Side-chain changes in a minibinder designed against an Oceanospirillaceae glutathione peroxidase

The starting design is a 92-residue minibinder that lays its first strand alongside a strand of the target, a glutathione peroxidase from Oceanospirillaceae, and rests its first helix on a neighboring loop. All structures here are computed models, and all binding outcomes are predictions drawn from them, not measurements.

Target sequence: MSDKPELPNQLSVNPKSKFYAEEYFEHEIGIRLNGKERNDVEEYCISEGWVKISSPVAKDRFGRPMLVKLKGTVEAYYK

Starting design: GPNERQEVEIIYVAPGKPIHLVFVVPEDKAEEAIVRILRAIQRNERKSAERIERILLRILREFGADRNYHEIEIEVEEGGRRRVRRIRIRRQ

Backbone model:
């Protein structure tokens, strides 16, 4: 018996993002892209159809940002 | 299925040579392609935009990227001005 707010259209794990909202992270969140679960999603947008994933490589020696978006059908759900 | 395609967008923000890629590869090769591309950008950031472009196109070809849908934009400084070197191939 837990209250889980409905997951929003867009959500980020980054506290500095305007799409961060702490209340959604009291439960584990699952993300599917094109029907396949991903565990590396930092932000999603259902209406625009993308997920932003963690970089699979280390940052360069200057810490420069590397953004990777994967496009497709996005589903978000509580595990 | 096994022949699904994955559209990928990569943005690398670097002084003097920002890079923006959009490409489509087989879904089952997308992660490997992303790693190869990101490492190639990091290892070759001091090379000319033309050289980086050729390296990236070779990698995209290796992973079976759609020839009719990709964009590569590399901003370069020439004569003190910033220019965007863009290759765009689109199937409409």
């Amino acid at each position: 018996m837990s209250d889980k707010p409905e997951l929003p259209n867009q959500l980020s794990v980054n506290p500095k993002s305007k799409f961060y909202a702490e209340e959604y992270f009291e439960h584990e969140i699952g993300i599917r892209l094109n029907g396949k679960e991903r565990n590396d999603v930092e932000e999603y947008c259902i209406s625009e159809g993308w997920v932003k994933i963690s970089s699979p490589v280390a940052k360069d020696r200057f810490g420069r940002p590397m953004l990777v978006k994967l496009k497709g059908t996005v589903e978000a759900y509580y595990k | 299925g096994p022949n699904e395609r994955q559209e990928v967008e990569i943005i690398y923000v670097a002084p003097g040579k920002p890079i923006h890629l959009v490409f489509v590869v087989p879904e089952d090769k997308a992660e490997e392609a992303i790693v190869r591309i990101l490492r190639a950008i990091q290892r070759n950031e001091r090379k000319s935009a033309e050289r980086i472009e050729r390296i990236l196109l070779r990698i995209l070809r290796e992973f079976g990227a759609d020839r009719n849908y990709h964009e590569i934009e590399i901003e370069v400084e020439e004569g003190g001005r910033r220019r965007v070197r863009r290759i765009r191939i689109r199937r409409q």

Binder residues E7, E9, I11 and V13 form backbone hydrogen bonds with target K71, K69, L67 and P65, respectively. On the binder's helix, I34, V35 and L38 cover a nonpolar patch made by target P56, V57, M66 and V68. At the margins, binder E27 and E45 form salt bridges with target K36 and R64. Each round starts from the best design so far.

Round 1. L38D replaces a helix leucine that lies against target P56, V57 and M66. In summary, the prediction is a neutral change, and the starting design stays. D38 still reaches V57 and M66. Binder I10 gains contact with M66, while binder Y12, R39 and Q42 lose links to target D60, V57 and A58. The contacts do not explain why a charge is tolerated here.

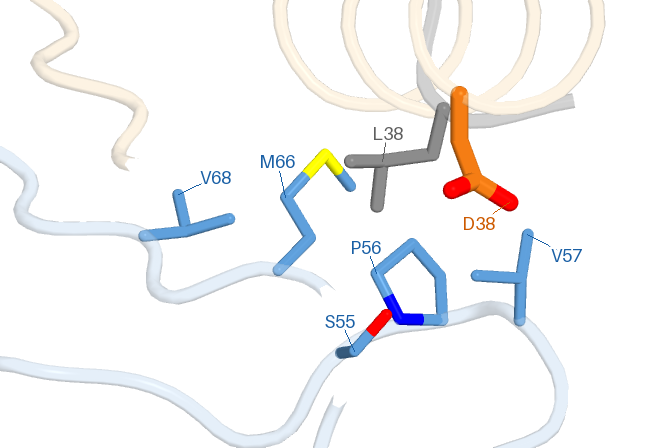
L38D, with the old side chain gray, the new one orange, and target S55, P56, V57, M66 and V68 blue. Throughout, dashed lines are the polar contacts of just the one model drawn; a bond that most other predictions lack is treated as absent in the text.

Round 2. E31D shortens a helix glutamate that has no steady contact with the target. After this change the binder is predicted to bind tighter, and the variant becomes the best design so far. D31 forms a salt bridge with target R38, and binder I10 settles against target V68, although binder E7 loses its bridge to K71 and binder Q42 its contact with M66. Since the charge is unchanged, the shorter side chain probably places the carboxylate better.

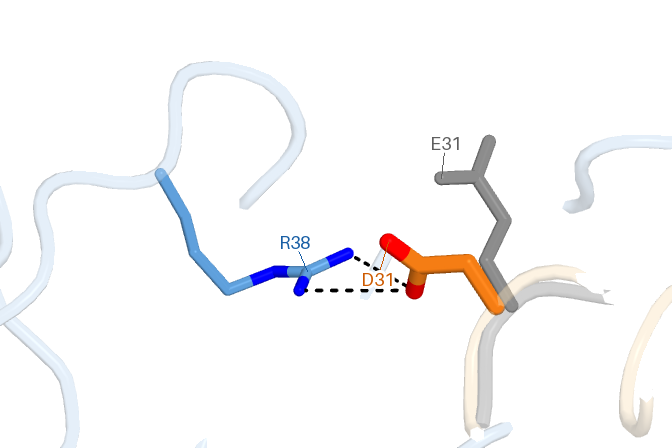
E31D, shown with target R38.

Round 3. I34L alters a helix residue that touches target P56 and V68. Set against the best design so far, its predicted affinity comes out behind, so I34 stays. Leucine touches the same pair, but binder I10 loses V68, while binder E9 gains a salt bridge with target K69. Moving the side-chain branch may disturb how helix and strand fit together around V68.

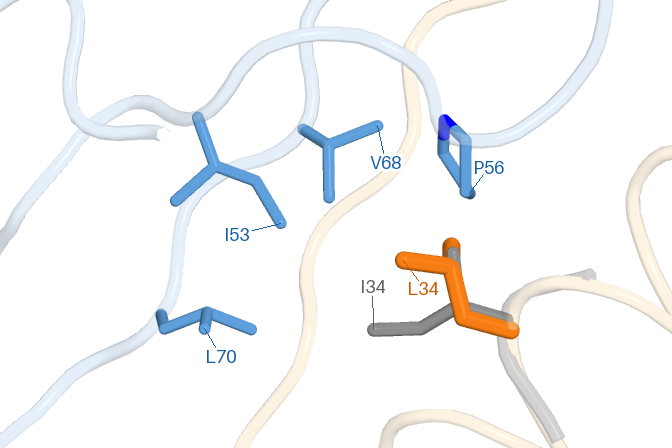
I34L among target I53, P56, V68 and L70.

Round 4. E7D/Y12F/D31K/E45R changes binder residues that meet, in order, target K71, D60 and M66, R38, and R64. In the modeled complex, the variant binds far less favorably and is dropped. D7 keeps its contacts, F12 keeps M66 but cannot hydrogen-bond to D60, and K31 loses R38. R45 trades R64 for a bridge to D60 and contact with target F62, but lies near the positive R61. The charge reversals are plausible causes, though neither is tested alone.

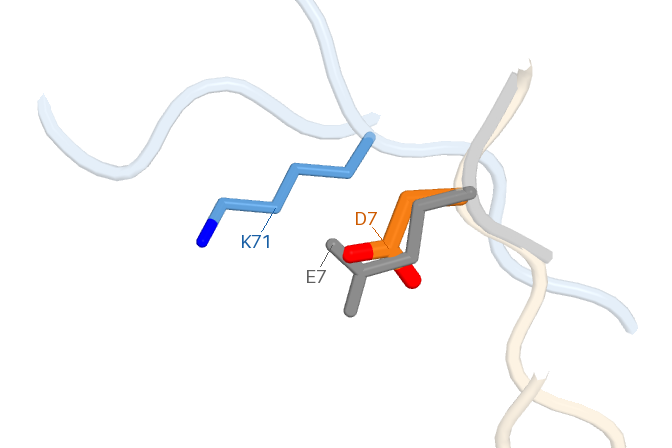
E7D, shown with target K71.

Round 5. Q42E puts a charge on a helix residue that hydrogen-bonds to the backbone of target A58. In the model it looks like a worse binder, and Q42 is retained. E42 only grazes target V57 and A58, and binder I10 and Y12 lose their links to V68 and D60. Glutamate cannot donate a hydrogen bond as glutamine can. That bond also vanishes harmlessly in round 1, however, so placing an acid near target D60 may matter too.

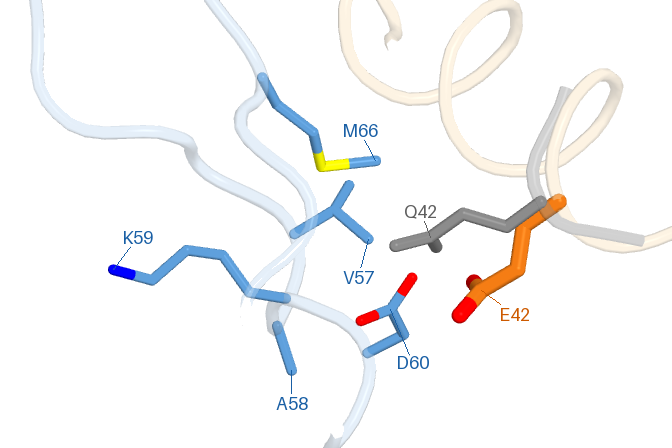
Q42E with target V57, A58, K59, D60 and M66.

Round 6. V24I enlarges a second-strand residue with no lasting target contact. The computed outcome for target engagement is no change, and V24 stays. I24 also lies away from the target, and binder E7 regains its salt bridge with target K71 without evident benefit.

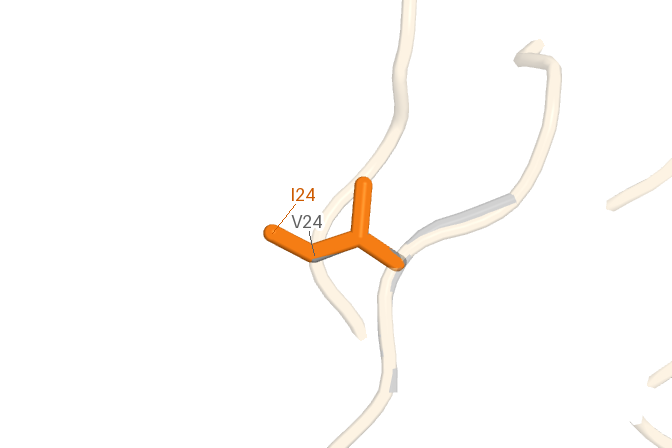
V24I, with no target residue close enough to draw.

Round 7. E7A/I10N/I34V/E45Y alters the binder's contacts with target K71 (E7), V68 (I10 and I34), P56 (I34) and R64 (E45). The prediction amounts to a large setback, and the set is discarded. The binder can no longer be placed reliably, so its new contacts are unknown. Thinner nonpolar cover over V68 and removal of the acid facing R64 could both contribute.

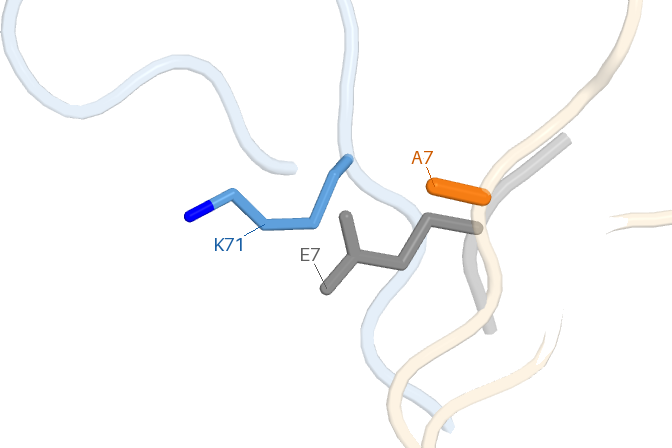
E7A, shown with target K71.

Round 8. E7W/V8A/E9Y/V13A changes binder residues whose backbones pair with target K71, K69 and P65, along with V8, which leans on target L70. Afterward the binder is expected to bind far more loosely, and none of the changes is kept. The model finds no dependable arrangement of the complex. Bulky rings and reduced packing may unsettle the paired strands, but no single change can be blamed.

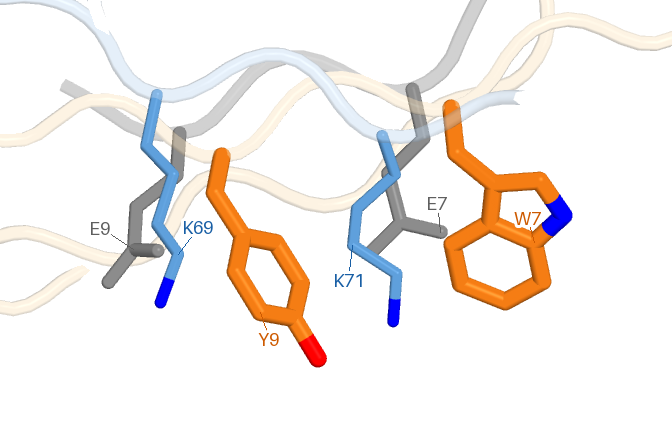
E9Y and E7W with target K69 and K71.

Round 9. R67K exchanges basic residues in a binder loop that makes no steady target contact. Predicted affinity comes out even with the best design so far, which stands. The lysine likewise finds no partner, as expected away from the interface.

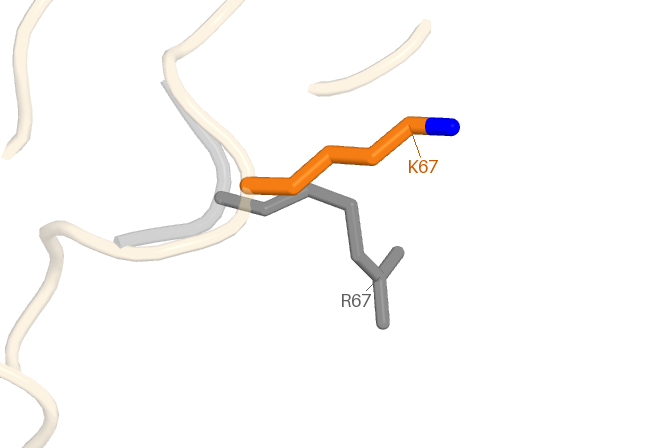
R67K, with no target residue near enough to show.

Round 10. E9I removes a charge from a strand residue whose backbone pairs with target K69. The modeled variant binds about as favorably as the best design so far and is not adopted. I9 keeps the backbone bond and touches target K71, while binder Y12 and Q42 pick up R64 and M66. The pairing probably matters more here than the side chain.

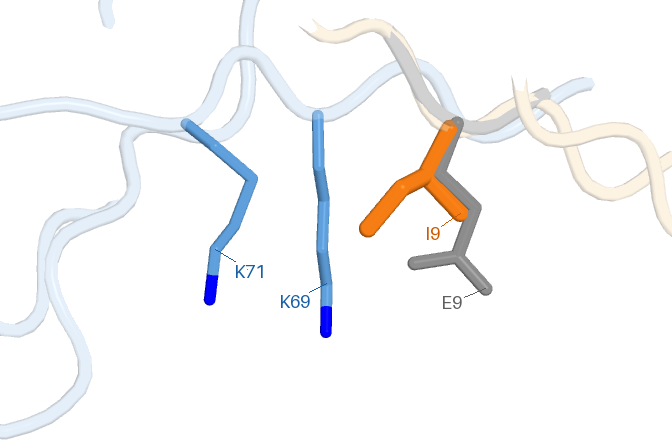
E9I with target K69 and K71.

Round 11. I11V trims a strand residue that both pairs with and rests against target L67. The prediction shows neither a better nor a worse binder, and I11 stays. Valine preserves both interactions, and binder V13 adds packing with target P65. Both side chains are beta-branched and suit a strand, which likely explains the tolerance.

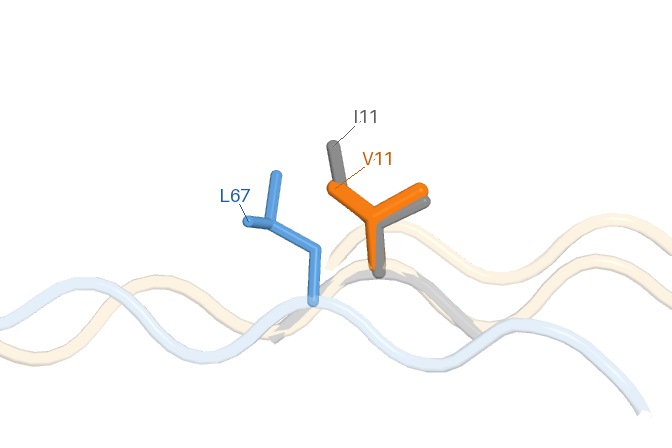
I11V beside target L67.

Round 12. E7K reverses the charge of a strand residue that pairs with and touches target K71. Predicted engagement is unchanged, and E7 stays. K7 keeps both interactions, and binder Q42 regains target M66. This position appears to work mainly through its backbone, with little regard to charge.

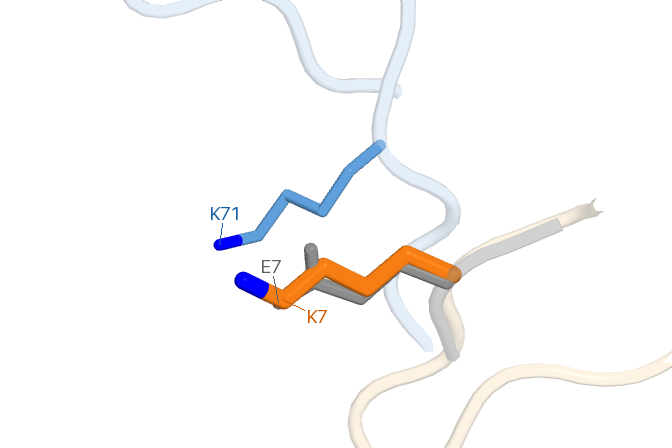
E7K beside target K71.

Round 13. V13R replaces the loop residue whose backbone bonds to target P65. Overall, the change is predicted to be neutral and is not carried forward. R13 loses that bond and only brushes target L67, suggesting that the end of the pairing can loosen at little cost.

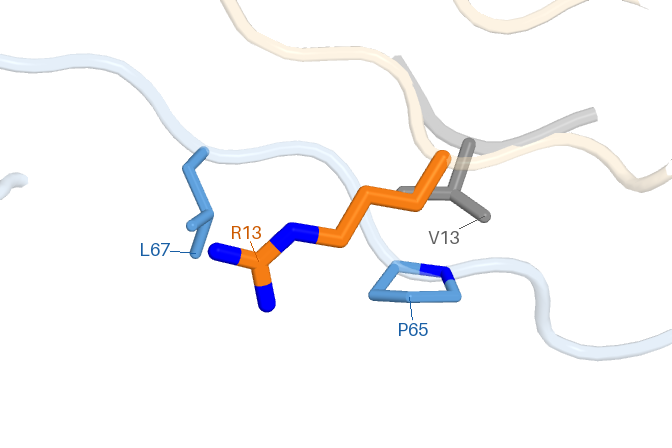
V13R with target P65 and L67.

Round 14. V13F/I19V/I41L/H70G changes the same partner of target P65, together with three binder residues lacking steady target contacts. After these changes the binder is predicted to bind tighter, and the variant becomes the best design so far. F13 keeps the backbone bond and also lies against P65, while the other three remain out of contact. Binder Y12 gains target R64 but loses its bond to D60, binder V35 gains V57, and binder I11 stops packing against L67. Aromatic rings often sit well on proline, so F13 is a plausible contributor, but its effect is not isolated.

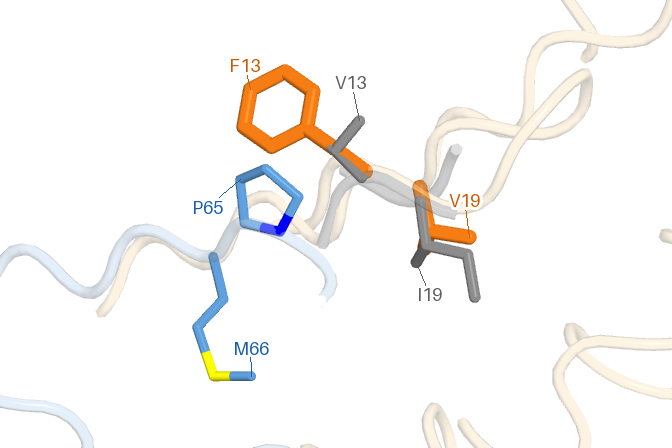
V13F and I19V with target P65 and M66.

Round 15. R43E reverses a helix charge that has no regular target partner. Computed affinity comes out level with the best design so far, so R43 stays. E43 is equally unengaged, probably because the position points away from the target.

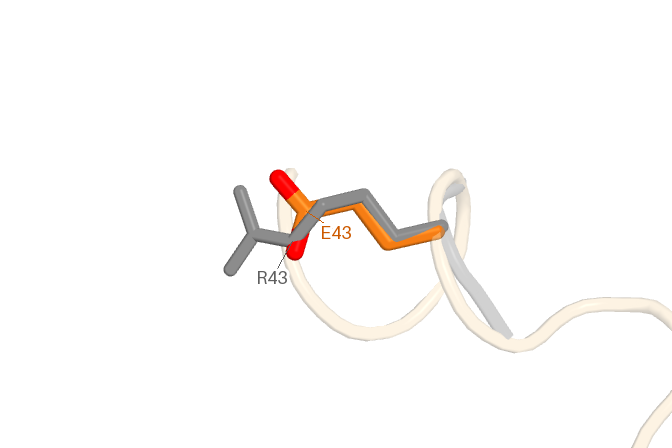
R43E, with no target residue within drawing range.

Round 16. D28E lengthens a helix aspartate with no persistent target contact. The modeled variant binds as favorably as before and is set aside. The extra reach finds no partner, which may be why acid length matters less here than at binder position 31.

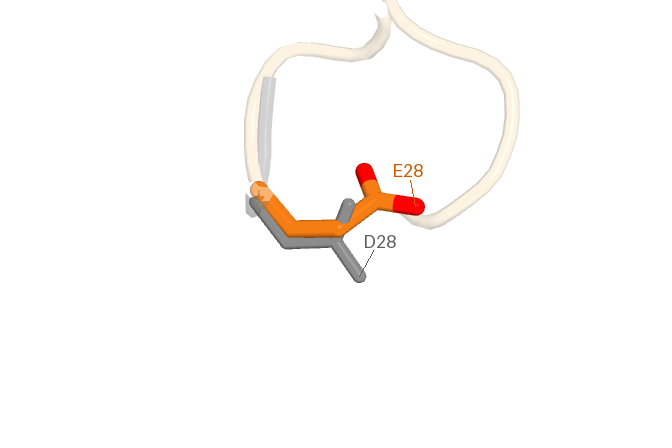
D28E, with no target residue close enough to appear.

Round 17. E7I/E9N/Y12W/E27Q changes the binder's backbone partners of target K71 and K69, the tyrosine lying on R64 and M66, and the glutamate bridging to K36. In the model it looks like a far worse binder and is rejected. I7 and N9 keep their pairing, but W12 retains only M66, and Q27 merely skims target L33, N34 and K36. Binder F13 loses its bond to P65, and binder V35 loses V57. Since positions 7 and 9 tolerate other single changes, the larger ring and the lost salt bridge are the likelier causes.

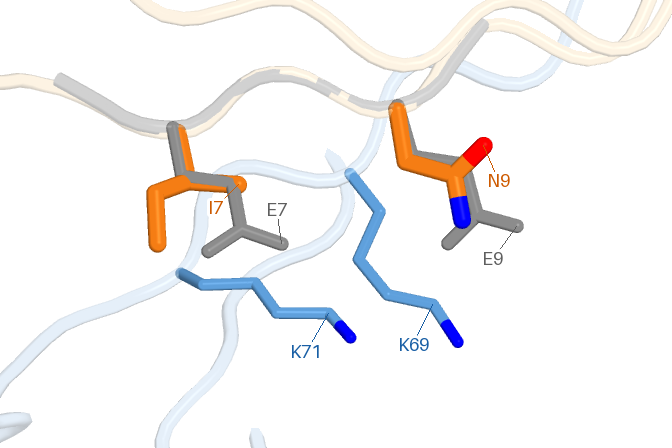
E7I and E9N with target K69 and K71.

Round 18. P15Y/I34L/V35M/E45K alters two binder partners of target R64 (P15 and E45) and two helix residues covering P56, V57 and V68. The predicted outcome is a large loss of engagement, and the set is dropped. Y15 and K45 leave R64 for target R61, which Y15 scarcely reaches. L34 keeps only V68, and M35 hardly meets V57. Binder F13 gains target D60, F62 and R64, but binder Q6, I10 and Y12 lose packing. I34L is unfavorable alone in round 3, and the disruption around R64 and P56 probably adds to that.

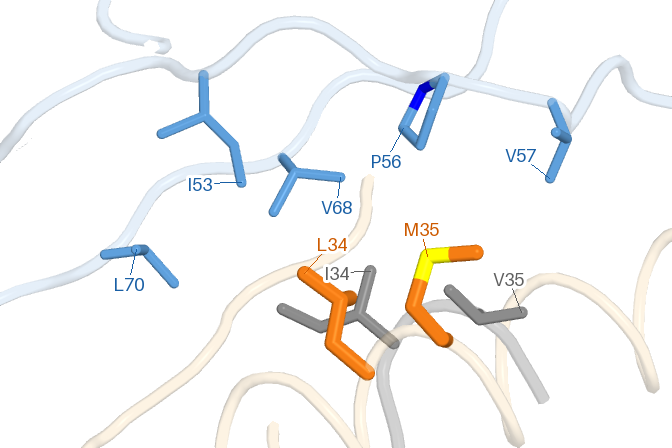
I34L and V35M with target I53, P56, V57, V68 and L70.

The best design overall comes from round 14 and carries V13F/I19V/E31D/I41L/H70G. It is predicted to bind far better than the starting design, and its interface is modeled with confidence.

Final design: GPNERQEVEIIYFAPGKPVHLVFVVPEDKADEAIVRILRALQRNERKSAERIERILLRILREFGADRNYGEIEIEVEEGGRRRVRRIRIRRQ

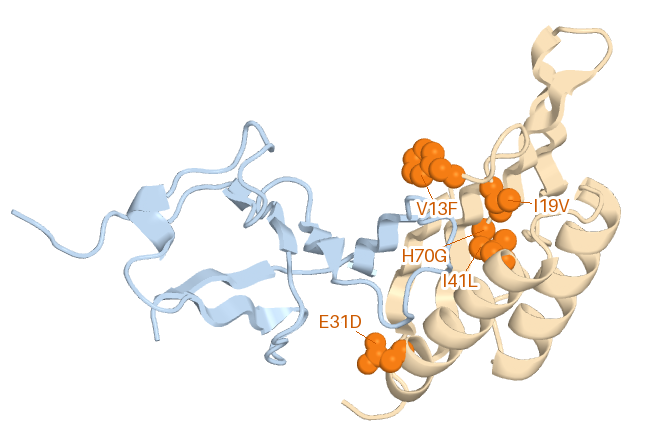
The whole final complex, with the target pale blue, the binder pale orange, and side chains that differ from the start as orange spheres.

The predictions favor a binder whose strand pairs with target K71, K69 and L67 through the backbones of positions 7, 9 and 11, where single side-chain changes are tolerated. Nonpolar binder residues V8, I10, I34, V35 and L38 cover target L70, V68, P56, V57 and M66. Isoleucine is preferred to leucine at 34, whereas 38 accepts even aspartate. Binder Y12 and P15 rest on target R64, and phenylalanine at 13 appears to suit P65, though it is favored only as part of a group.

Around this core, the models favor binder acids facing the target's basic residues: E27 with K36, D31 with R38, and E45 with R64. Of these, only D31 is supported by a single change. Binder position 42 does better with a neutral amide than with an acid beside target A58. The predictions argue against combinations that remove or reverse the three acids, thin the nonpolar cover, or crowd the pairing strand with large rings, and they show no gain from single changes away from the interface.